The starting design is an antibody Fv modelled against a DUF4290 domain-containing protein from the Bacteroidota/Chlorobiota group. All structures and outcomes here come from computation, and none has been checked by experiment.

Starting design: VH: QVQLPESGPRLVKPSETLSLTCSVSGESIDSGPGYFTWIRQHPGKGLEWIGNIFVYGPVLYSPSLKTRLTISIDTSKNQFYLRLNSATAADTAVYYCARPGKGSKKSRRTYRGFFVWGQGTTVTVSS VL: DIVMTQSPLSLPVTPGEPASISCRSSQSLAWDDDVHLLDWYLQKPGQSPQLLIYLASNRFSGVPDRFSGSGSGTYFTLKISRVEAEDVGVYYCMQRVRAPYTFGQGTKVEIK

Target: MSYDRDILDRKVGRNAQLFAQAIARLDTARARFPYLRILVCLIEKAHPEWTRPEPRPRRVARLAEKMSGGALCPEEVAAVAQARDDERSPRSNGQKVKR

Computed backbone of the complex, before any changes:
Amino acid sequence: MSYDRDILDRKVGRNAQLFAQAIARLDTARARFPYLRILVCLIEKAHPEWTRPEPRPRRVARLAEKMSGGALCPEEVAAVAQARDDERSPRSNGQKVKR
Amino acid sequence: QVQLPESGPRLVKPSETLSLTCSVSGESIDSGPGYFTWIRQHPGKGLEWIGNIFVYGPVLYSPSLKTRLTISIDTSKNQFYLRLNSATAADTAVYYCARPGKGSKKSRRTYRGFFVWGQGTTVTVSS
Amino acid sequence: DIVMTQSPLSLPVTPGEPASISCRSSQSLAWDDDVHLLDWYLQKPGQSPQLLIYLASNRFSGVPDRFSGSGSGTYFTLKISRVEAEDVGVYYCMQRVRAPYTFGQGTKVEIK
């Protein structure tokens, strides 16, 4: 069976694409948030060439939207990606997104 | 129908804190688009974006207000808030809360523009 | 910041005639080749803003067919094919491709 023909981005793979679709079916922002953090991490690791923070959250958000068939909100995904960039800043003092 | 009434003091003295509440009715703030927005309009002027709050995520602030601005949320009260410290006459405006929404039935994209707006509340900063 | 510039700022119209409003951005509003994060709002006298057009060209539900949006990149246009008296108010374009989200200065449409 070839799931490969349905994969939008082979670097992130089919499991990440199915994960994006599953996240999009969750009804609340509370339910989506922890899984969106995981999805953003998977996308960023698959695309290490996206090294500049600007506009890296935008690129991540666009791919997540496409992988979910348009069901994920790109502004929500971009905000999660930006929060992760802020956490990785050397000057970050542990400011974390609530769960 | 989702509604976003704004409330708070209509008159604020200079140097004091401008504090507003957006009450969300017709849905849980946890449902739907995942974030809410404050926008203001100075007398006789255009619209200015103030910031976004994601229910369980970061707050985005307008850089021009960021040092004085706090946007927060209380999910148990179904409300979100604006605090603007050290108010000046330049903060006199109508303040709106807004929520993004889905596109039309012909569009599958979620969170297409600000479909739901509060009625606006006027805040005057004057001695 | 992305600067949004509208033209004209004042647009007196006769009912039944066409109207056109332009919006220029200091940077591209493209999300991808087909999608531009540019919305149009109308604020009627004494009311909150209301959404007319999203993603440059999509009419919001309930918006009459006489409204249309077009454009790409840095230049966008809102057209009203036949202005009606209820169309008076201030029209704003807004970008949401990059925070801070920014509005144009507004175009006041009024009956002359």

Numbering is sequential along each chain. Binder residues are marked VH or VL, and unmarked residues are the target's.

The Fv sits on a largely helical surface. In CDR-H2, VH Phe54, VH Tyr56 and VH Pro58 cover a patch including Ala29, Phe33 and Ala79. In CDR-H3, VH Arg109 pairs with Glu65 and VH Tyr111 rests on Cys73. VL Trp31 of CDR-L1 lies against Arg58, Ala61, Arg62 and Pro74, while VL Arg96 of CDR-L3 forms a salt bridge with Glu75. Each mutant is made from and compared with the parent, the best design so far.

What do VH Y56W and VH Y111P mean for binding?

Prediction: Essentially unaltered binding, so the parent stays. VH Trp56 gives up the tyrosine's hydrogen bond to Arg30 but reaches Glu76, Ala79 and Val80, while VH Pro111 still rests on Cys73. Gains and losses may cancel.

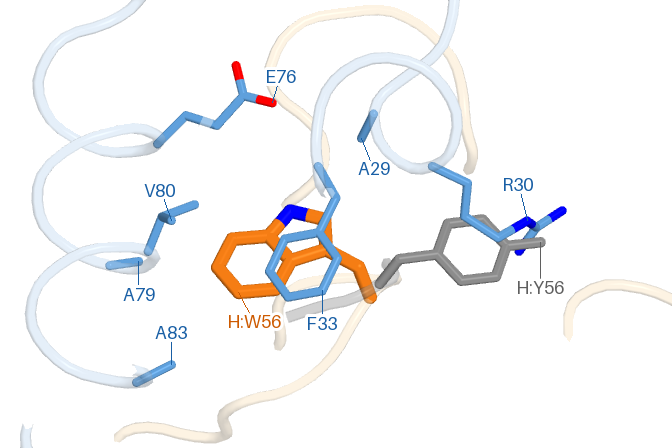
VH Y56W near Ala29, Phe33 and Val80, with the old side chain gray, the new one orange and target residues blue. Throughout, dashed lines are the polar contacts of just the one model drawn; the text follows the consensus of the predictions, so the two can differ.

Does VH F54G help or hurt?

Prediction: It hurts, and is dropped. The phenylalanine lies against Glu75 and Ala79, whereas glycine makes no lasting contact and the pose moves. This CDR-H2 position probably needs a side chain to cover the helix.

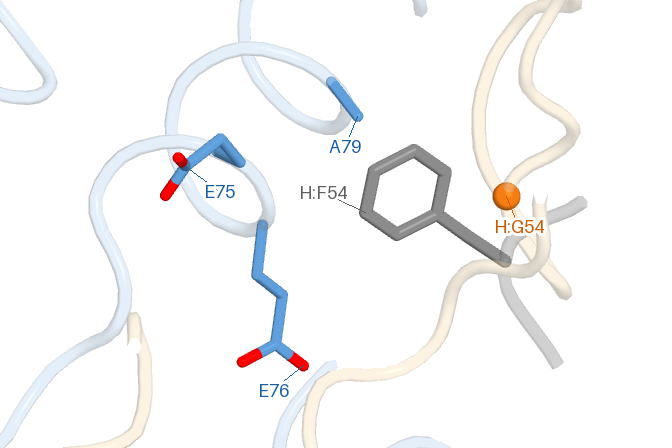
VH F54G beside Glu75, Glu76 and Ala79.

With VH D30E, VH P58T and VH Y111R, does the binder still hold on as well?

Prediction: Yes, about as well, and the parent stays. In a shifted pose, VH Glu30 of CDR-H1 pairs with Arg30, VH Thr58 trades Ala79 for Gln82, and VH Arg111 leaves Cys73 for Pro74 and Glu65. The new charge pairs bring no net gain.

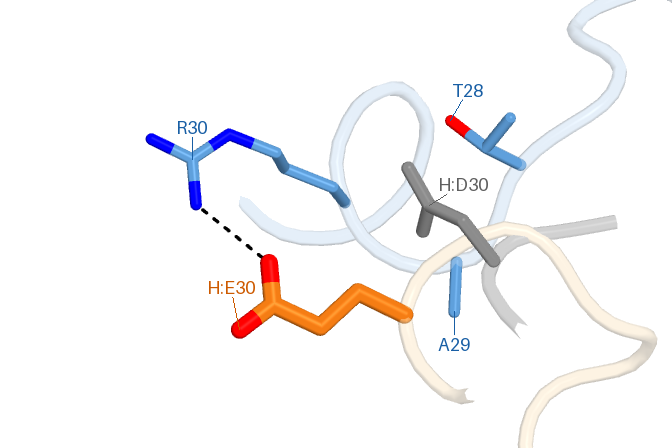
VH D30E beside Thr28, Ala29 and Arg30.

Were the binder to carry VL R98K, how would it fare?

Prediction: Likely on par with the parent, which is kept. The CDR-L3 arginine sits near the like-charged Arg58, and lysine has no stable contact. Any repulsion there seems to cost little.

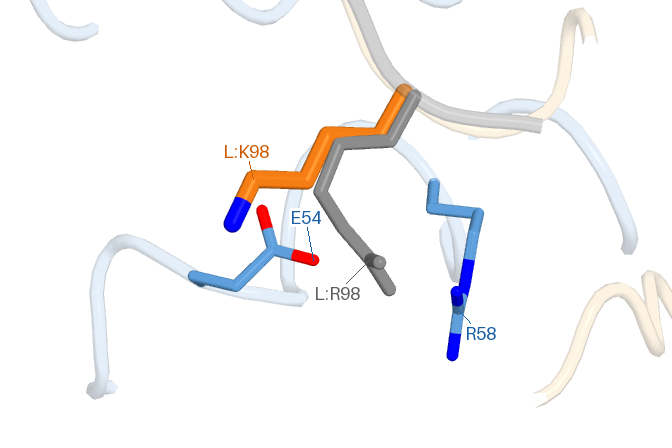
VL R98K near Glu54 and Arg58.

Is complex formation favoured or disfavoured by VH G57T, VH P58V and VL D32E?

Prediction: Neither, so none is kept. VH Thr57 meets Phe33, Ala79 and Val80, which glycine does not, and VH Val58 adds Ala83. VL Glu32 stays on Arg62, and VL Ala30 loses its backbone hydrogen bond to Arg58. More contact does not necessarily improve a design.

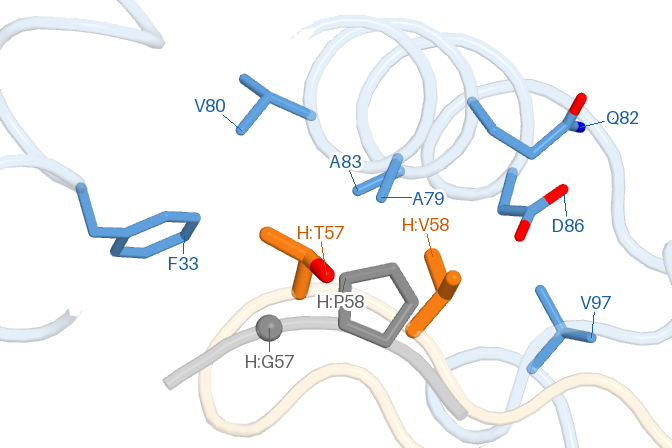
VH G57T and VH P58V near Phe33, Ala79, Val80 and Ala83.

Is the interaction likely to be reinforced by VH T110R?

Prediction: Yes, likely reinforced, and this mutant becomes the parent. The CDR-H3 threonine only grazes Pro74, whereas arginine lies against Ala71 in a shifted pose. Its longer reach may help, though that contact hardly explains the gain.

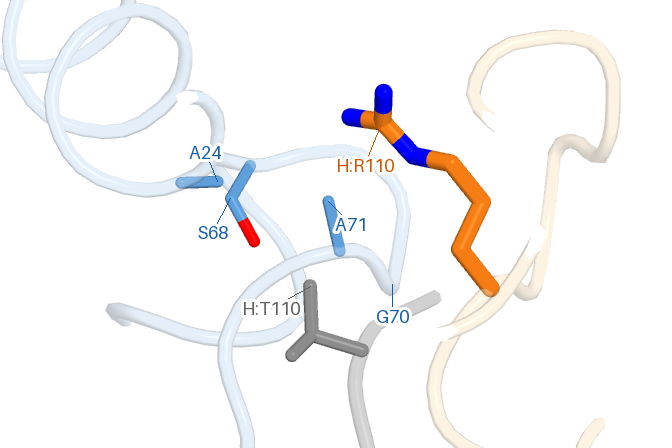
VH T110R near Ser68, Gly70 and Ala71, with the old binder superimposed on the new pose.

How does binding respond to VH Y56W, VH P58T and VH S107G?

Prediction: Enhanced binding, and all three carry forward. VH Trp56 exchanges Arg30 for Glu76 and Val80 while keeping Ala29 and Phe33. VH Thr58 leaves Ala79 and Gln82 and just brushes Ala83, and VH position 107 has no firm contact before or after. As the pose moves, VH Lys102 pairs with Glu76 and VH Val55 bonds to Arg30 through its backbone, while CDR-H1 loses hydrogen bonds. No single substitution can take the credit.

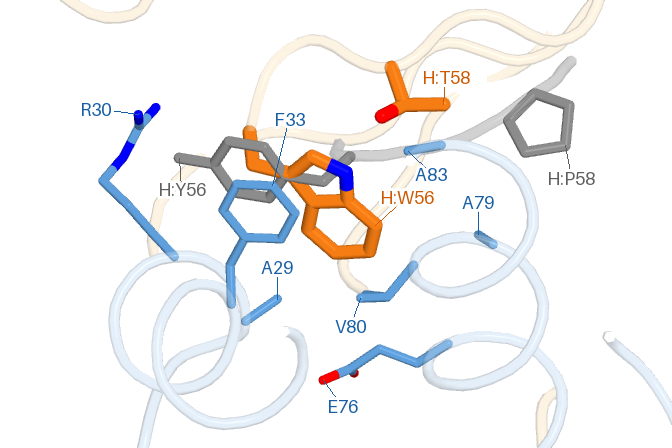
VH Y56W and VH P58T near Ala29, Phe33, Val80 and Ala83.

Do VH T58W and VH K106R help or hurt?

Prediction: They help, giving a new parent. Where threonine only skims Ala83, VH Trp58 spreads over Ala79, Gln82, Ala83, Asp86, Gly94 and Gln95 and hydrogen-bonds to Asp86. Small alanines leave room for a broad ring, and the indole NH suits an acidic neighbour. Neither residue at VH position 106 engages the target, so tryptophan is the likelier cause, though it is not tested alone.

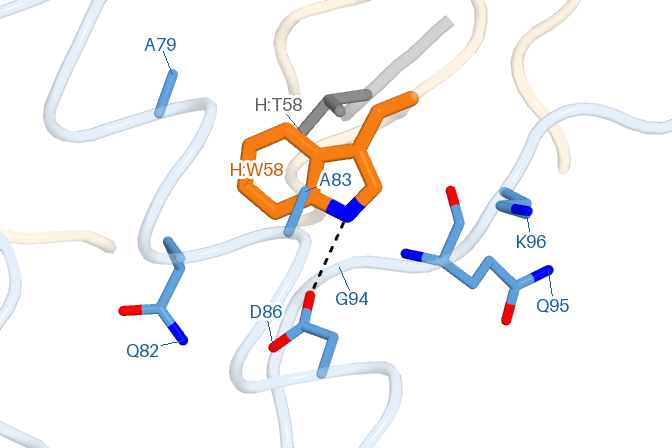
VH T58W beside Ala79, Gln82, Ala83 and Asp86.

Does a mutant with VH V55T, VH Y111F and VL V97L keep its grip?

Prediction: Yes, about equally, and the parent stays. VH Thr55 loses the backbone hydrogen bond to Arg30. VH Phe111 keeps Cys73 and Glu75 but loses a backbone hydrogen bond to the latter, and VL Leu97, like valine, hardly reaches Arg58. The tyrosine hydroxyl appears dispensable.

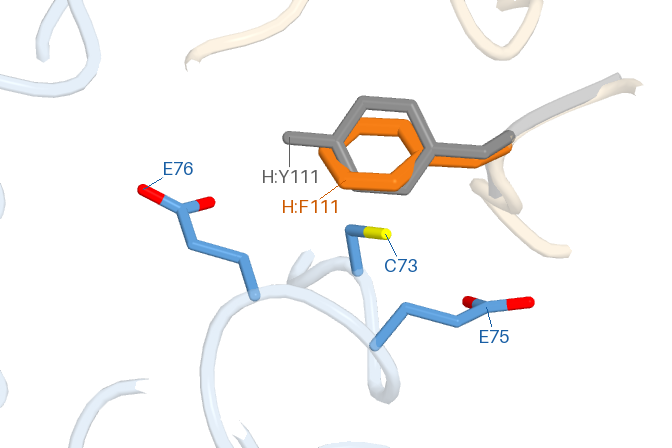
VH Y111F beside Cys73, Glu75 and Glu76.

How would the binder fare with VH F54W, VH W58T and VL V97L?

Prediction: Likely worse than the parent, which is kept. VH Trp54 adds Glu76 to the contact with Ala79, and VL Leu97 remains marginal. VH Thr58 surrenders the tryptophan's broad footprint and its bond to Asp86, the most plausible source of the decline.

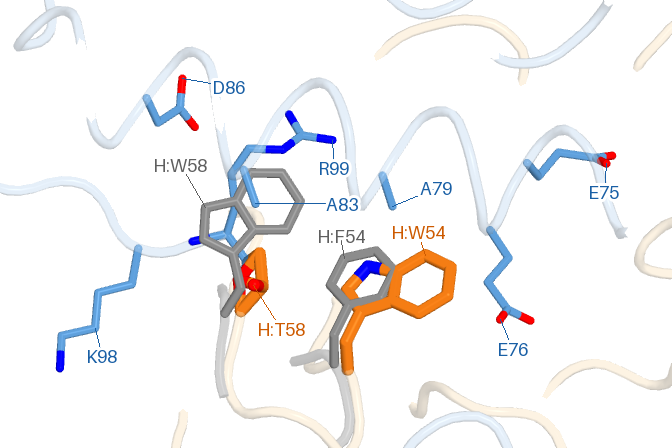
VH W58T and VH F54W near Glu76, Ala79, Ala83 and Asp86.

Do VH F54W, VH L60Q and VH R108K favour or disfavour the complex?

Prediction: They favour it, and this mutant becomes the parent. VH Trp54 again spans Glu76 and Ala79, now with VH Trp58 in place. VH Gln60 leaves Asn93 to graze Gln82, and VH Lys108 loses a faint contact with Gly70. The pose shifts, and VH Arg106 bonds to the backbone of Ser68 and Gly69. The larger ring and the repositioned CDR-H3 may both contribute.

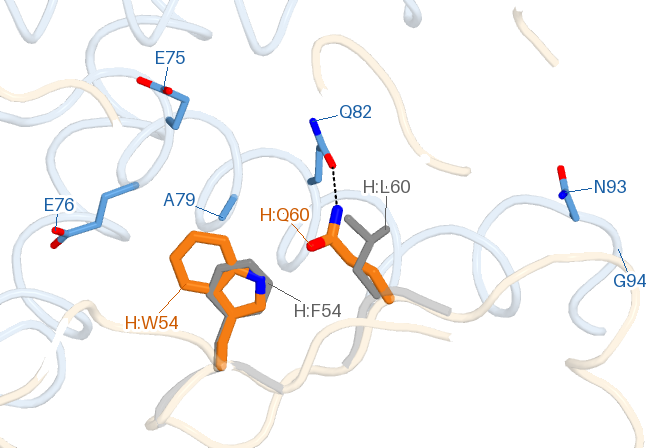
VH F54W and VH L60Q near Glu76, Ala79, Gln82 and Asn93.

Is VH R109K likely to strengthen the interaction?

Prediction: No, it likely leaves it as is, and arginine stays. Lysine loses the hydrogen bond to the Ala71 backbone but keeps Ala71 and Cys73 and adds Leu72. A long side chain lying along this loop may be enough.

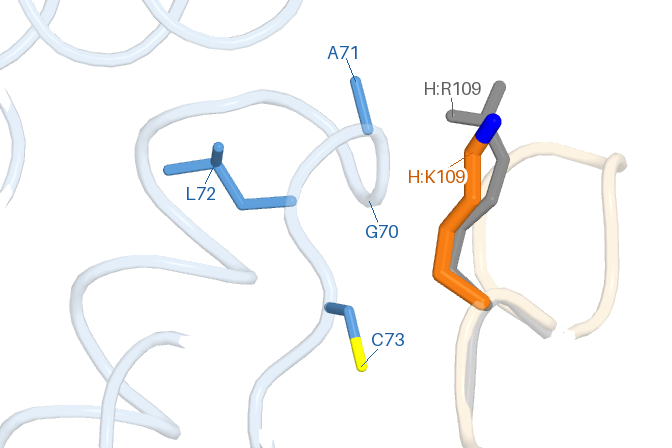
VH R109K beside Ala71, Leu72 and Cys73.

What is the effect on binding of VH R106Y, VH R109M and VL D33Q?

Prediction: Little change, so the parent stays. Uncharged VH Met109 covers Ala71, Leu72 and Cys73 much as lysine does. VH Tyr106 loses the bonds to Ser68 and Gly69, and VL Gln33 loses the salt bridge with Arg62. The contacts do not explain why these losses cost so little.

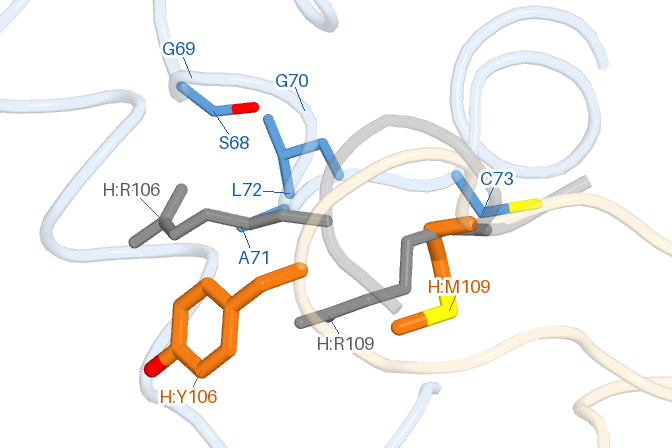
VH R109M and VH R106Y along the target loop from Ser68 to Cys73.

Do VH D30Y, VH W58L and VL W31H help or hurt?

Prediction: They hurt badly and are dropped. VH Tyr30 touches Arg30 without the aspartate's salt bridge, and VH Leu58 retains only Ala79. VL His31 bonds to Arg62 and Glu65 but leaves Arg58, Glu75 and Ala78, and the pose moves. Shrinking two tryptophans probably removes too much packing, although the effects cannot be separated.

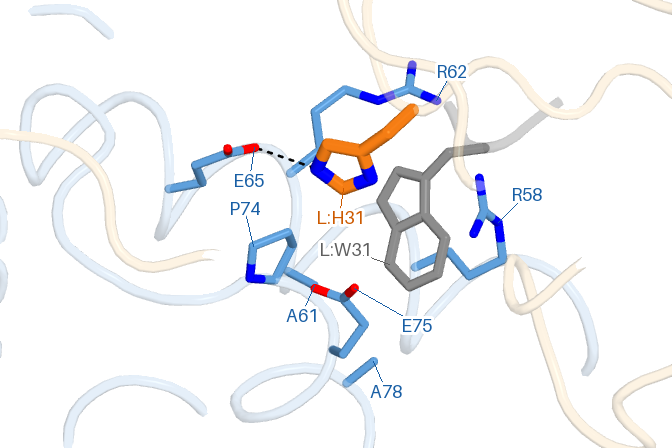
VL W31H among Arg58, Arg62, Glu65, Pro74 and Glu75.

Does the binder hold on as well with VH G34I and VL D33E?

Prediction: No, it holds on less well, and the parent stays. VH Ile34 presses on Ala29 and Glu76, where glycine only grazes Ala29, and VH Trp54 loses Glu76 as the pose shifts. VL Glu33 keeps its charge but loses Arg62. Since VL D33Q loses that bridge in a tolerated mutant, crowding in CDR-H1 is the stronger suspect.

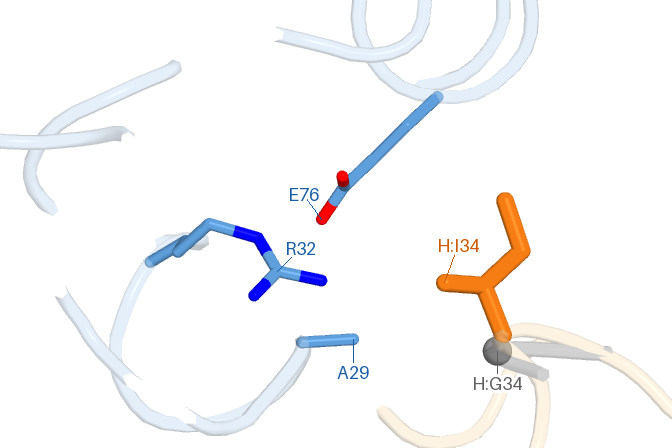
VH G34I near Ala29, Arg32 and Glu76.

Were the binder to carry VL R96Y and VL V97L, how would it compare?

Prediction: Likely worse than the parent, so neither is kept. Neutral VL Tyr96 cannot replace the salt bridge with Glu75, and VH Lys102 loses Glu76 in the altered pose. VL Leu97 still scarcely meets Arg58 and is tolerated in an earlier mutant, which points to the lost positive charge.

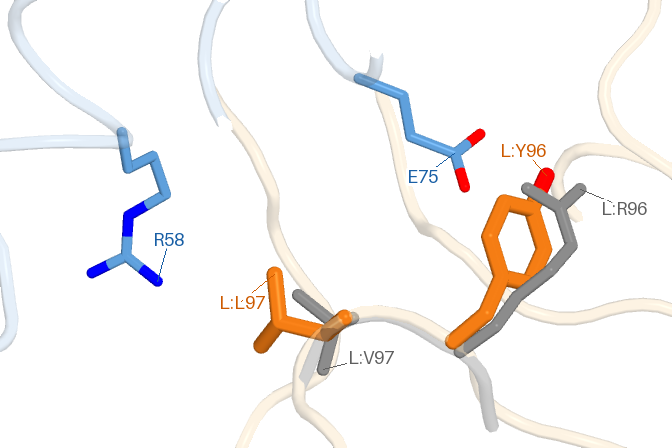
VL R96Y and VL V97L near Arg58 and Glu75.

Is complex formation favoured or disfavoured by VH G34P, VH W54L and VH G107R?

Prediction: Strongly disfavoured, and the parent stays. VH Pro34 meets Glu76, while VH Leu54 loses it and keeps only Ala79. VH Arg107 lacks the glycine's backbone hydrogen bond with Gly70, and the pose moves. Replacing two flexible glycines may distort the loops, on top of the loss of a ring.

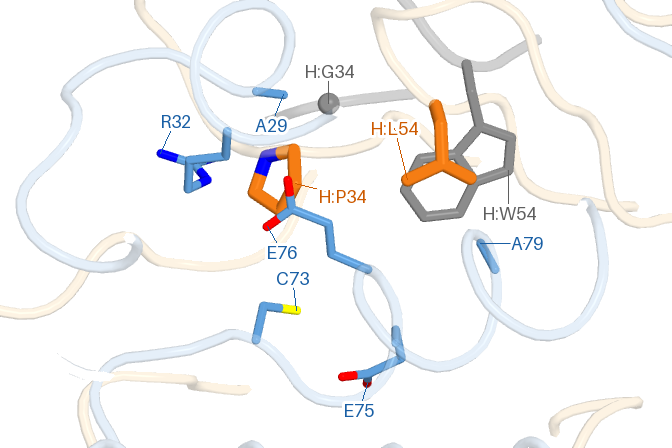
VH W54L and VH G34P near Ala29, Glu76 and Ala79.

Are VH W58V, VH R106T and VH Y111R likely to reinforce the interaction?

Prediction: No, they likely undermine it severely, and are dropped. VH Val58 touches only Ala83, VH Thr106 loses the bonds to Ser68 and Gly69, and VH Arg111 swaps Cys73 and Glu75 for Glu65 and Pro74 as the pose shifts. Earlier mutants tolerate changes at VH positions 106 and 111, so losing the tryptophan probably matters most.

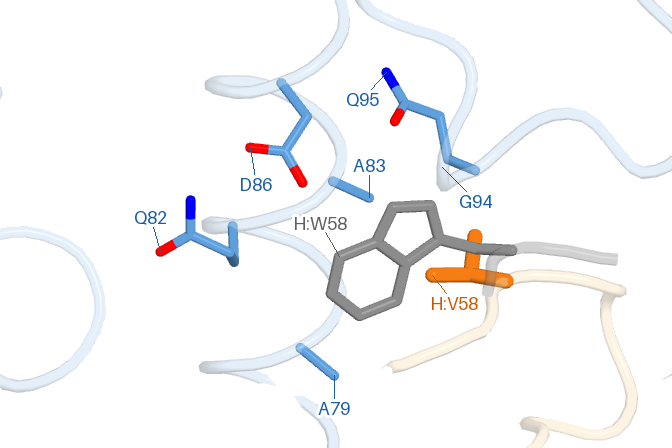
VH W58V beside Ala79, Gln82, Ala83 and Asp86.

The best design overall is the parent formed by adding VH F54W, L60Q and R108K. It also carries VH Y56W, P58W, K106R, S107G and T110R, with VL unchanged. It is predicted to be far better than the start, and its interface is modelled with confidence.

Final design: VH: QVQLPESGPRLVKPSETLSLTCSVSGESIDSGPGYFTWIRQHPGKGLEWIGNIWVWGWVQYSPSLKTRLTISIDTSKNQFYLRLNSATAADTAVYYCARPGKGSKRGKRRYRGFFVWGQGTTVTVSS VL: DIVMTQSPLSLPVTPGEPASISCRSSQSLAWDDDVHLLDWYLQKPGQSPQLLIYLASNRFSGVPDRFSGSGSGTYFTLKISRVEAEDVGVYYCMQRVRAPYTFGQGTKVEIK

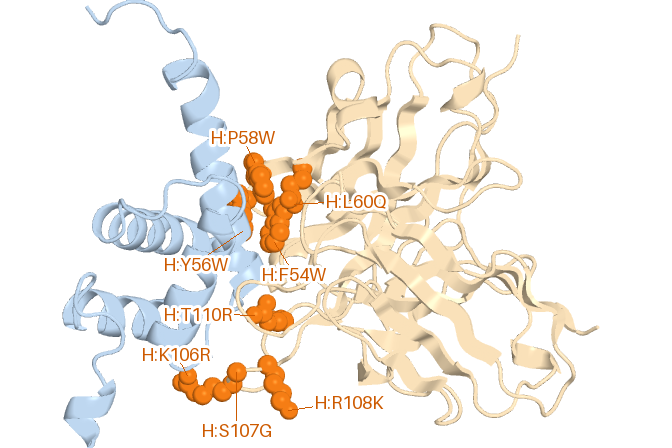
The final complex, with the target pale blue, the binder pale orange and side chains that differ from the start as orange spheres.

The predictions favour large aromatic side chains in CDR-H2, with tryptophans at VH positions 54, 56 and 58 covering Phe33 and the helix from Glu76 to Asp86. Support is strongest for VH Trp58, since every mutant that replaces it does worse. VL Trp31, between Arg58 and Pro74, also appears worth keeping.

They also favour positive charge facing Glu75 and Glu76, supplied by VL Arg96, VH Lys102 and VH Arg110. The last is the only substitution that improves the design when tried alone, and in the final model it pairs with Glu75. VH position 109 accepts long side chains with or without charge, and VH position 111 tolerates several residues.

The changes to avoid, on these predictions, are shrinking the CDR-H2 rings and neutralising VL Arg96. With less certainty, because they are only replaced alongside other substitutions, VH Gly34 and VH Gly107 are best left as glycine.